Reworking a nanobody against a manganese transport regulator

The starting design is a nanobody whose CDR loops rest against a mostly helical face of the manganese transport regulator from Bacillota. All structures and binding effects here come from computation, and none is an experimental finding.

Target: MEKKKGFYTLKGYQKGEPESMTASMEDYLEMICRLLLSEEVVRVSQLALMLHVQPSSASKMVKNLKDDGYLLSERYGYIRLTDKGKHAGDYLLFRHDILNRFLCLINQSEDELEQVEKIEHFINKETVYNIEKFLEQHEK

Starting nanobody: DVQLVESGGGLVQPGGSLRLSCAASESISSFHFMAWYRQGPGEQRELVAVISSSGRTNYADSVKGRFTISRDNAKNMVYLLMSNLRPEDTAVYYCNRLFWGPWGQGTQVTVSS

Folding the sequences together gives this model.
């Protein structure tokens, strides 16, 4: 079926998309994974600090991630990843890395992390893997 | 679940080198990150090195410039080349996907004169 003529705003395109993890949920899960690189356990208070949000906001988002099957709660407010959470987190860290490398290549810069944070939630998985393939051909 | 078997450890003098190997039971090409960890006597397990599926690497400060992680996706192998070894590098070394357990038996590296 041919693509409909015309152009939509972001909201128009989102109307037809299946339900997915929100940008905020992705930021939280990504931060949990980054903290787990250096910490044995992650606490909600630590997450709130690192994301610059109120503890109540962090608690609410952690609950949402648990309800969606990404996290488990343990004693003393500790957070752990489920298998679903590990798979999602692994991808989110990869996406962030790929997009930073891509923007650095085309802009001839050493750091594009701020721009990556602004756009990464809207780049689909297929595009990220295609960018990876492009990078393999051009960075060497 | 993937099974990972570490090998290549041994006894080595300070300043020596070793190459650790990690053989995976299935394809690792889709694993975005592979890592080496180590656990010294009475210590917690710590991350030593990470390598992405594209070959980008990151190292703990204590090993930077001395250790090199690499992966061969075609052979389902991950490697850790350790040079200029020090007594504080003595540990059991483990290979895994980043964030995953369970852990294998690991491979013992002992650095002593």
């Amino acid at each position: 079926m041919e693509k409909k003529k015309g152009f939509y705003t972001l909201k128009g395109y989102q109307k037809g998309e299946p339900e997915s993890m929100t940008a905020s949920m992705e930021d939280y899960l990504e931060m949990i994974c980054r903290l787990l690189l250096s910490e044995e356990v992650v606490r909600v208070s630590q997450l709130a600090l690192m994301l610059h949000v109120q503890p109540s906001s962090a608690s609410k988002m952690v609950k949402n991630l648990k309800d969606d099957g990404y996290l488990l709660s343990e004693r003393y407010g500790y957070i752990r990843l489920t298998d679903k959470g590990k798979h999602a987190g692994d991808y989110l860290l990869f996406r962030h890395d790929i997009l930073n490398r891509f923007l650095c290549l085309i802009n001839q810069s050493e750091d594009e992390l701020e721009q990556v944070e602004k756009i990464e939630h809207f780049i689909n998985k297929e595009t990220v893997y295609n960018i990876e393939k492009f990078l393999e051909q051009h960075e060497k | 679940d993937v099974q990972l078997v570490e090998s290549g450890g041994g006894l080595v003098q300070p300043g020596g080198s070793l190459r650790l190997s990690c053989a995976a039971s299935e394809s690792i090409s889709s694993f975005h990150f592979m890592a080496w960890y180590r656990q010294g006597p009475g210590e917690q397990r710590e991350l030593v090195a990470v390598i992405s599926s594209s070959g980008r690497t990151n190292y703990a400060d204590s090993v930077k410039g001395r250790f090199t992680i690499s992966r061969d996706n075609a052979k389902n192998m991950v490697y850790l080349l350790m040079s200029n070894l020090r007594p504080e590098d003595t540990a059991v070394y483990y290979c895994n996907r980043l964030f995953w357990g369970p852990w294998g038996q690991g491979t013992q590296v002992t650095v002593s004169s």

Residues are numbered sequentially along each chain, not by an antibody scheme. In CDR1, the binder's H32 and F33 cover the target's D90, L93, F94 and Y129. CDR2 makes polar contacts with the target's D97, R101 and E132. In CDR3, L98 and F99 sit in a hydrophobic patch formed by the target's C33, L36, L37 and L93, with W100 alongside. Every mutation is in the binder, and each round builds on the running best.

The first round is S52K, at a CDR2 serine with no steady target contact. Predicted affinity turns out much lower, and no reliable pose emerges. The contacts don't explain this, though a long lysine may fit poorly in the loop.

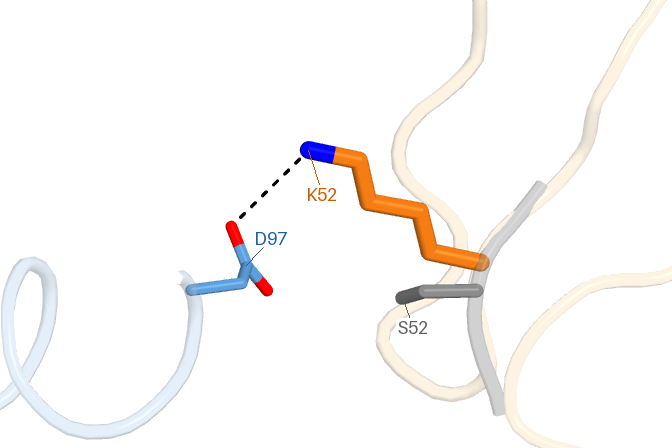
S52K near the target's D97, with the old side chain gray, the new one orange and target residues blue. Here and below, any dashes link polar atoms that lie close in one sampled model; the text counts only contacts that most of the models share.

Next comes F99W+G101R, in CDR3. F99 fills the hydrophobic patch, while G101 grazes the target's K86. Affinity is expected to fall sharply. The model cannot place this binder with confidence, perhaps because two larger side chains crowd the loop around W100.

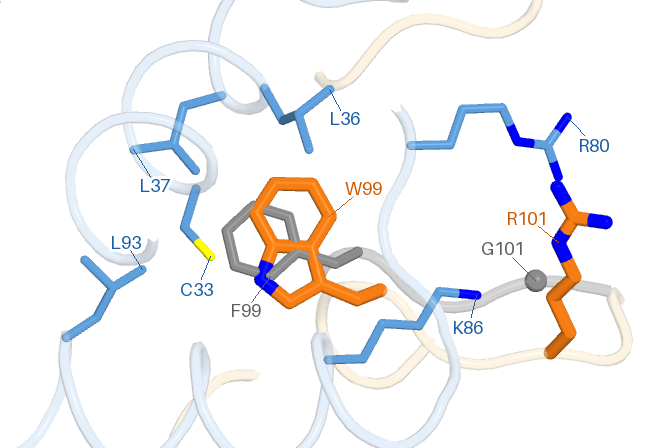
F99W+G101R with the target's C33, L36, L37, R80, K86 and L93.

Round three, F99W+W100G+G101R, repeats that pair and also replaces the tryptophan lying against the target's K86, H87 and D90. The binder is predicted to bind better, and this becomes the running best. W99 spreads across the patch to the target's L81 and G89 and hydrogen-bonds to the backbone of C33. The binder's R101 lands near the like-charged target R80, and the H32 and F33 backbones gain hydrogen bonds to the target's D90. Only W100G separates this from round two, so glycine plausibly gives its enlarged neighbors room or flexibility.

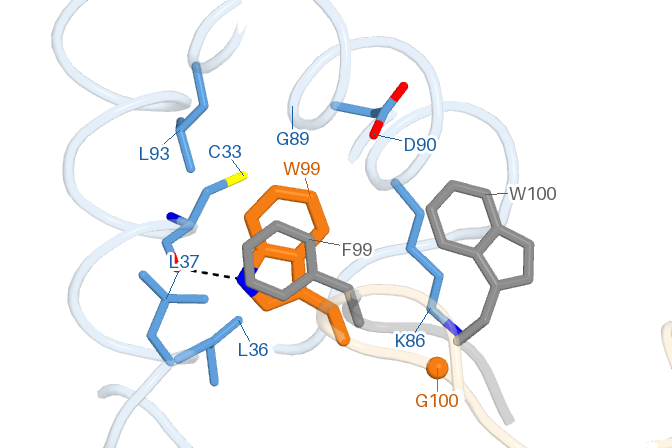
F99W and W100G with the target's C33, L36, L37, K86, D90 and L93.

In S30G+S53N+W99R, the two serines only brush the target, at D90 and at F94 and E132 respectively, while W99 occupies the patch. The predicted binding call is a large loss, with no dependable pose. Putting a charge among leucines is the natural suspect, but the mutations are not separated.

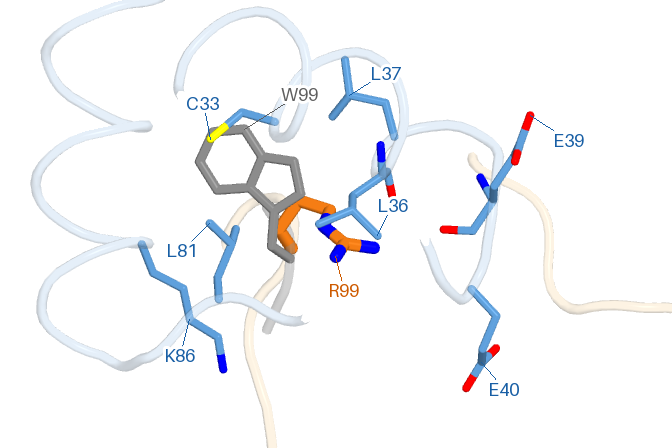
W99R, laid onto the earlier design's pose, with the target's C33, L36, L37 and K86.

S30G+H32M+R101F changes that same S30, the histidine that rests on the target's D90 and F94 and hydrogen-bonds to Y129, and the arginine near the target's R80. Modelled affinity comes out far lower, again without a trustworthy pose. Methionine cannot reproduce the histidine's ring or side-chain hydrogen bond, which may be part of the cost.

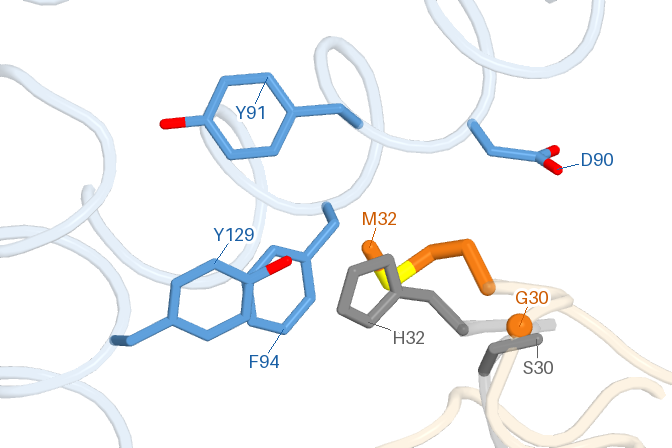
H32M and S30G with the target's D90, Y91, F94 and Y129.

R97M alters a CDR3 arginine that forms a salt bridge with the target's D83 but also presses against the positive K86. Affinity is expected to increase, and the mutation is carried forward. M97 still lies against K86, and relief from charge repulsion may outweigh the lost bridge. Elsewhere, the binder's F31 settles on the target's H87 and D90, and framework R45 pairs with the target's E40.

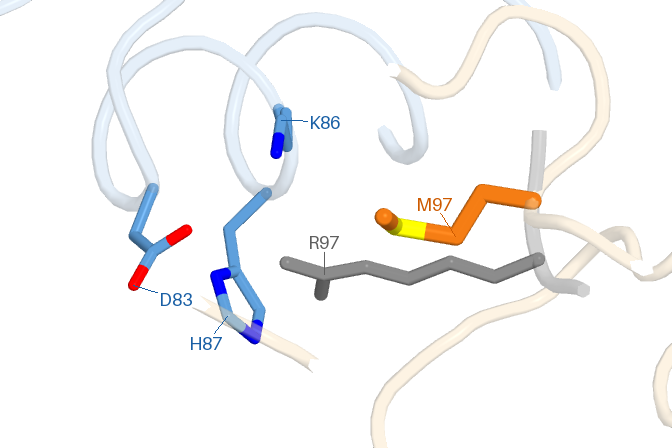
R97M with the target's D83, K86 and H87.

R56N shortens a CDR2 arginine that lies along the target's R101 and now forms a salt bridge with its E139. With this mutation, the binder is predicted to bind worse. N56 hardly reaches the target's D97 and R101, and the R45 bridge goes too. Here the arginine's reach and charge seem worth having a positive neighbor.

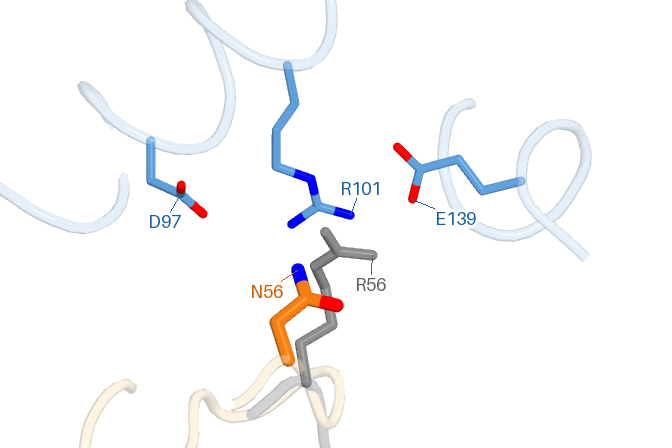
R56N with the target's D97, R101 and E139.

F31L+M97G trims the phenylalanine on the target's H87 and D90 and the methionine on its K86. The computed call is a large gain, making this the running best. L31 keeps H87, and G97 has no steady contact. The binder's L98 reaches the target's L93, and its R101 forms a salt bridge with the target's E74, while W99 gives up C33, L81 and G89. Less bulk may let CDR3 settle differently, though neither mutation can be credited alone.

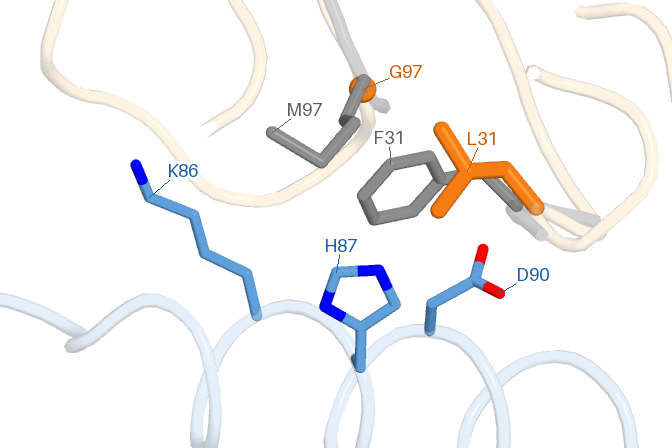
F31L+M97G with the target's K86, H87 and D90.

S30G+L31I+F33L is confined to CDR1, where S30 skims the target, L31 touches its H87 and F33 covers its L93 and F94. Predicted affinity turns out much lower. The pose shifts: I31 leaves H87, L33 keeps L93 but not F94, and H32 loses the target's Y129. The loop may depend on its particular side-chain shapes to stay seated.

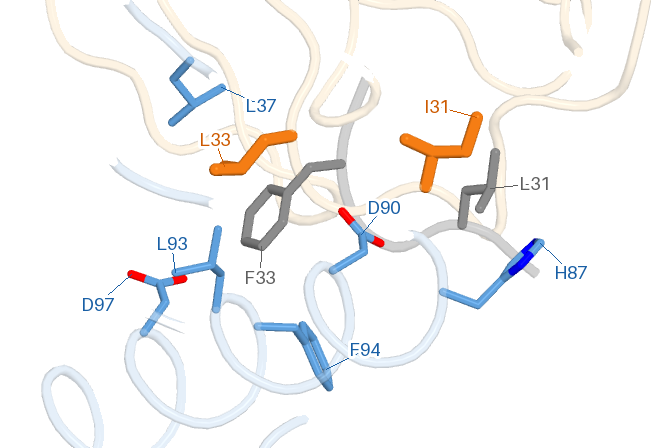
F33L and L31I with the target's H87, D90, L93 and F94.

G100L adds a side chain where glycine just grazes the target's L36. Affinity is expected to drop steeply. L100 meets the target's K86 and W99 recovers its earlier contacts, but L98 leaves L93 and the salt bridges to the target's E40 and E74 disappear. As in round two, bulk next to W99 appears to disturb CDR3.

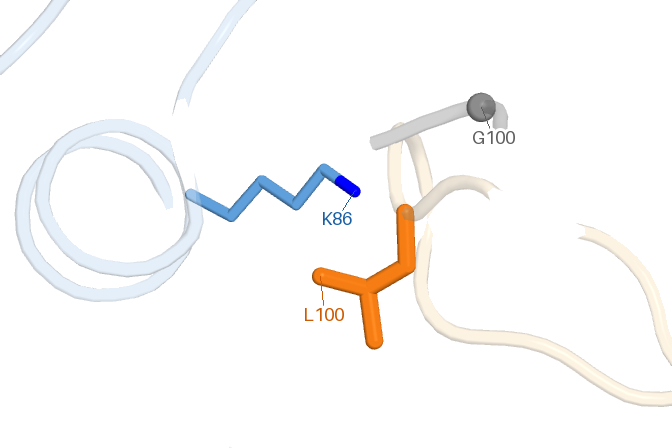
G100L beside the target's K86, with the old binder laid onto the new pose.

S53T+R101D changes a serine in faint contact with the target's F94 and E132, and the arginine bridging to its E74. This binder is predicted to bind much worse. T53 hydrogen-bonds to E132 and the D101 backbone to the target's K86, but the pose moves and the bridges to E74 and E40 are gone. Reversing the charge near E74 is a plausible contributor.

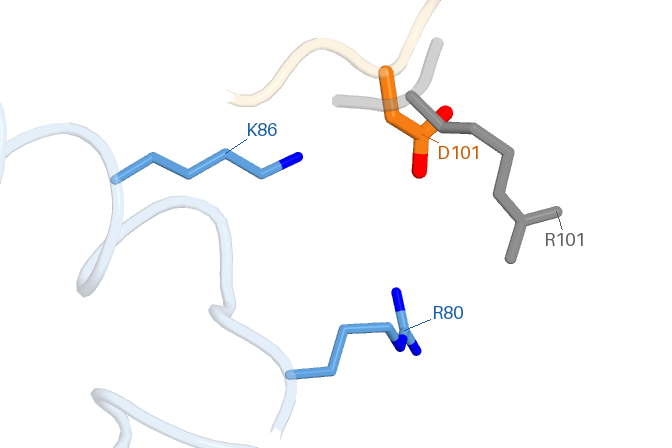
R101D near the target's R80 and K86, with the old binder laid onto the new pose.

F33W+L98I takes two hydrophobic residues that share the target's L93, with F33 also on F94 and L98 on L37. The predicted call is a loss. Both replacements keep those partners, and W33 adds packing against the target's D90 and D97. The contacts offer no clear reason, though covering acidic groups with a larger ring could carry a cost.

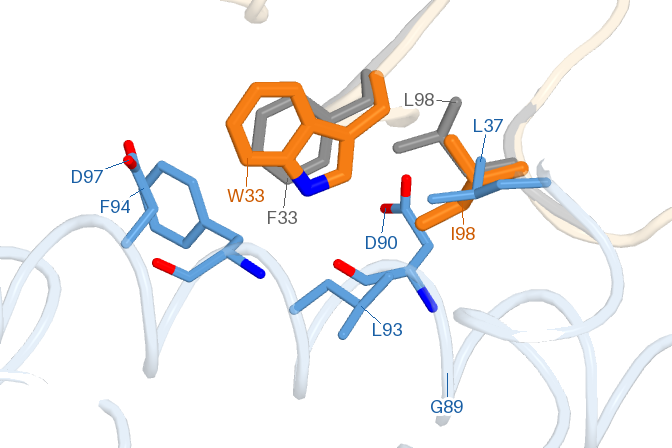
F33W+L98I with the target's L37, D90, L93, F94 and D97.

F33S+R56S+P102Y replaces the ring on the target's L93 and F94, the arginine paired with its E139, and a CDR3 proline that brushes its R80 and K86. Computed affinity ends up far lower, and no convincing pose is found. Serines presumably cannot supply the lost packing or salt bridge, and the tyrosine's part is unknown.

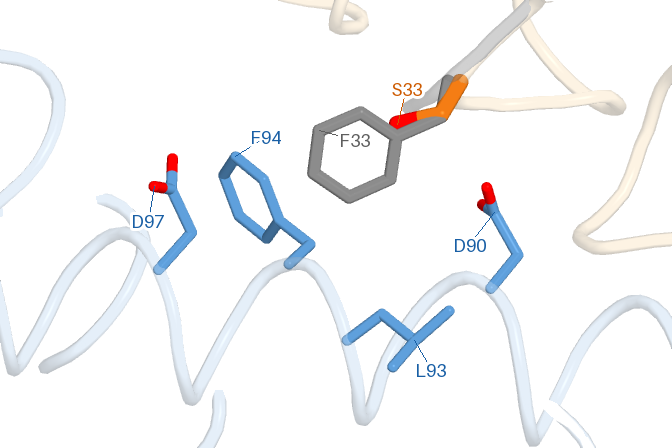
F33S, laid onto the earlier design's pose, with the target's D90, L93, F94 and D97.

F33Y+L98F+G100S enlarges both residues on the target's L93, along with the glycine near its L36. Affinity is expected to decrease greatly. With no reliable pose to inspect, crowding is only a guess.

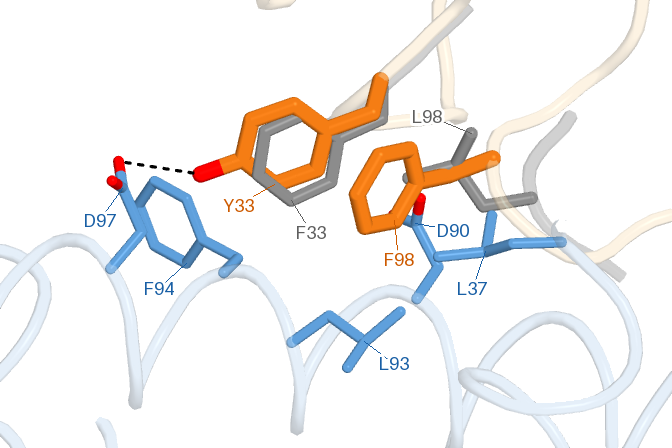
F33Y and L98F with the target's L37, D90, L93, F94 and D97.

F33I changes only the phenylalanine on the target's L93 and F94. Given this mutation, the binder is predicted to bind far worse. I33 touches the target's L37 and L93 but misses F94, the pose shifts, and H32 comes away from Y129. This echoes round nine and suggests that a flat ring reaching F94 helps position CDR1.

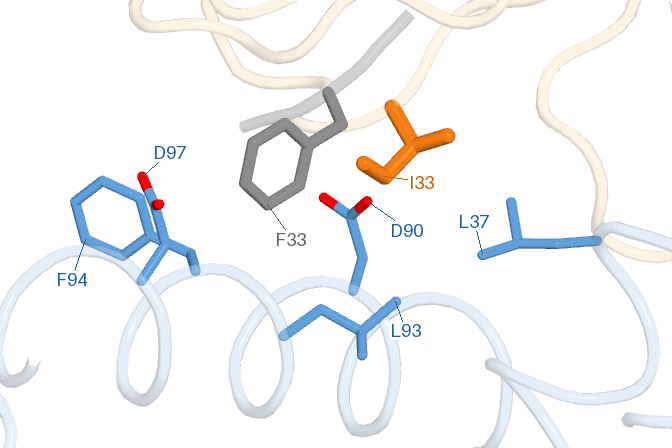
F33I with the target's L37, D90, L93, F94 and D97.

R101G removes the binder side chain that pairs with the target's E74 and lies on its R80. The modelled call is a loss. Glycine merely brushes the target's K86, and no other contact changes stand out, so the arginine's own interactions probably matter.

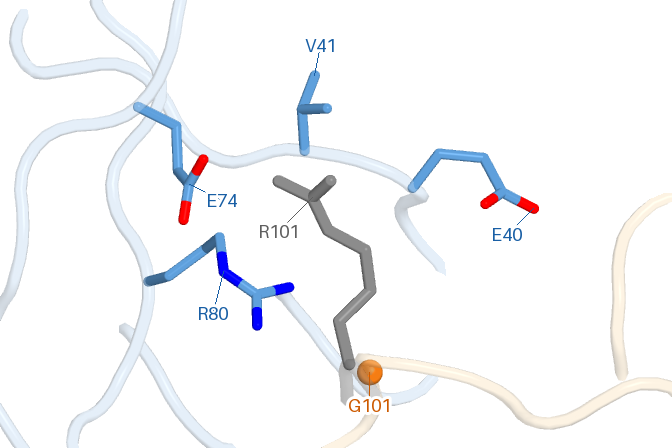
The binder's R101G with the target's E40, V41, E74 and R80.

E26D+P102T changes a CDR1 glutamate with no steady target contact and the proline skimming the target's R80 and K86. Predicted affinity turns out much lower. Neither new residue holds a contact, yet the binder's L98 loses L93 and its R101 loses E74. Proline may brace CDR3, although E26D cannot be ruled out.

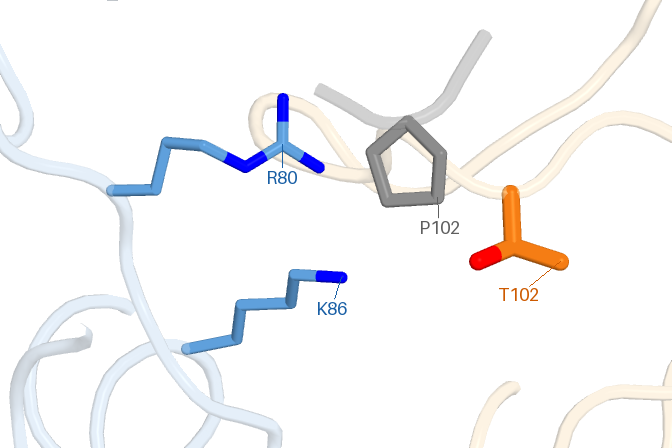
P102T with the target's R80 and K86.

The best design overall is the one from round eight, carrying F31L+R97G+F99W+W100G+G101R. It is predicted to bind far better than the start, with a confidently modelled interface.

Final nanobody: DVQLVESGGGLVQPGGSLRLSCAASESISSLHFMAWYRQGPGEQRELVAVISSSGRTNYADSVKGRFTISRDNAKNMVYLLMSNLRPEDTAVYYCNGLWGRPWGQGTQVTVSS

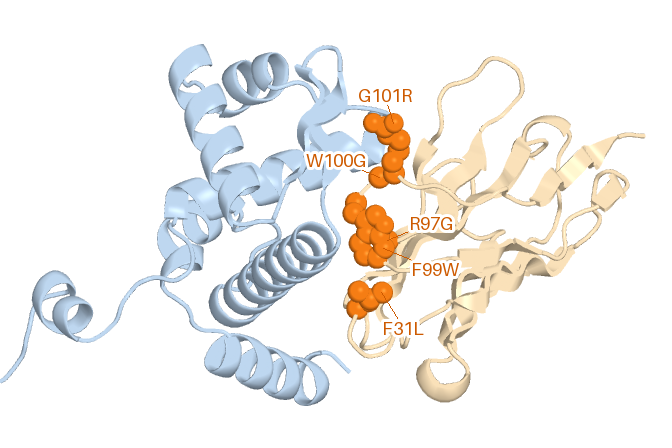
The final complex, with the target pale blue, the binder pale orange and side chains that differ from the start as orange spheres.

The predictions favor a hydrophobic center on the target's L37, L93 and F94, served by the binder's F33 and L98. Phenylalanine at 33 fares better than every variant that replaces it. Beside it, histidine at 32 hydrogen-bonds to the target's Y129, and both CDR1 backbones engage D90. Leucine at 31 and tryptophan at 99 rest on the target's H87 and K86. Around the rim, the model favors arginines at binder positions 56 and 101, reaching the target's E139 and E74, while framework R45 and D1 pair with its E40 and K86.

The favored CDR3 has glycines at 97 and 100 and keeps its proline at 102. The predictions argue against bulk at 100 next to W99, a positive side chain at 97 against the target's K86, lysine at 52 and, less certainly, charge in the hydrophobic patch. They also warn against chasing contacts for their own sake, since several designs that enlarge the footprint of W99 are predicted to bind worse.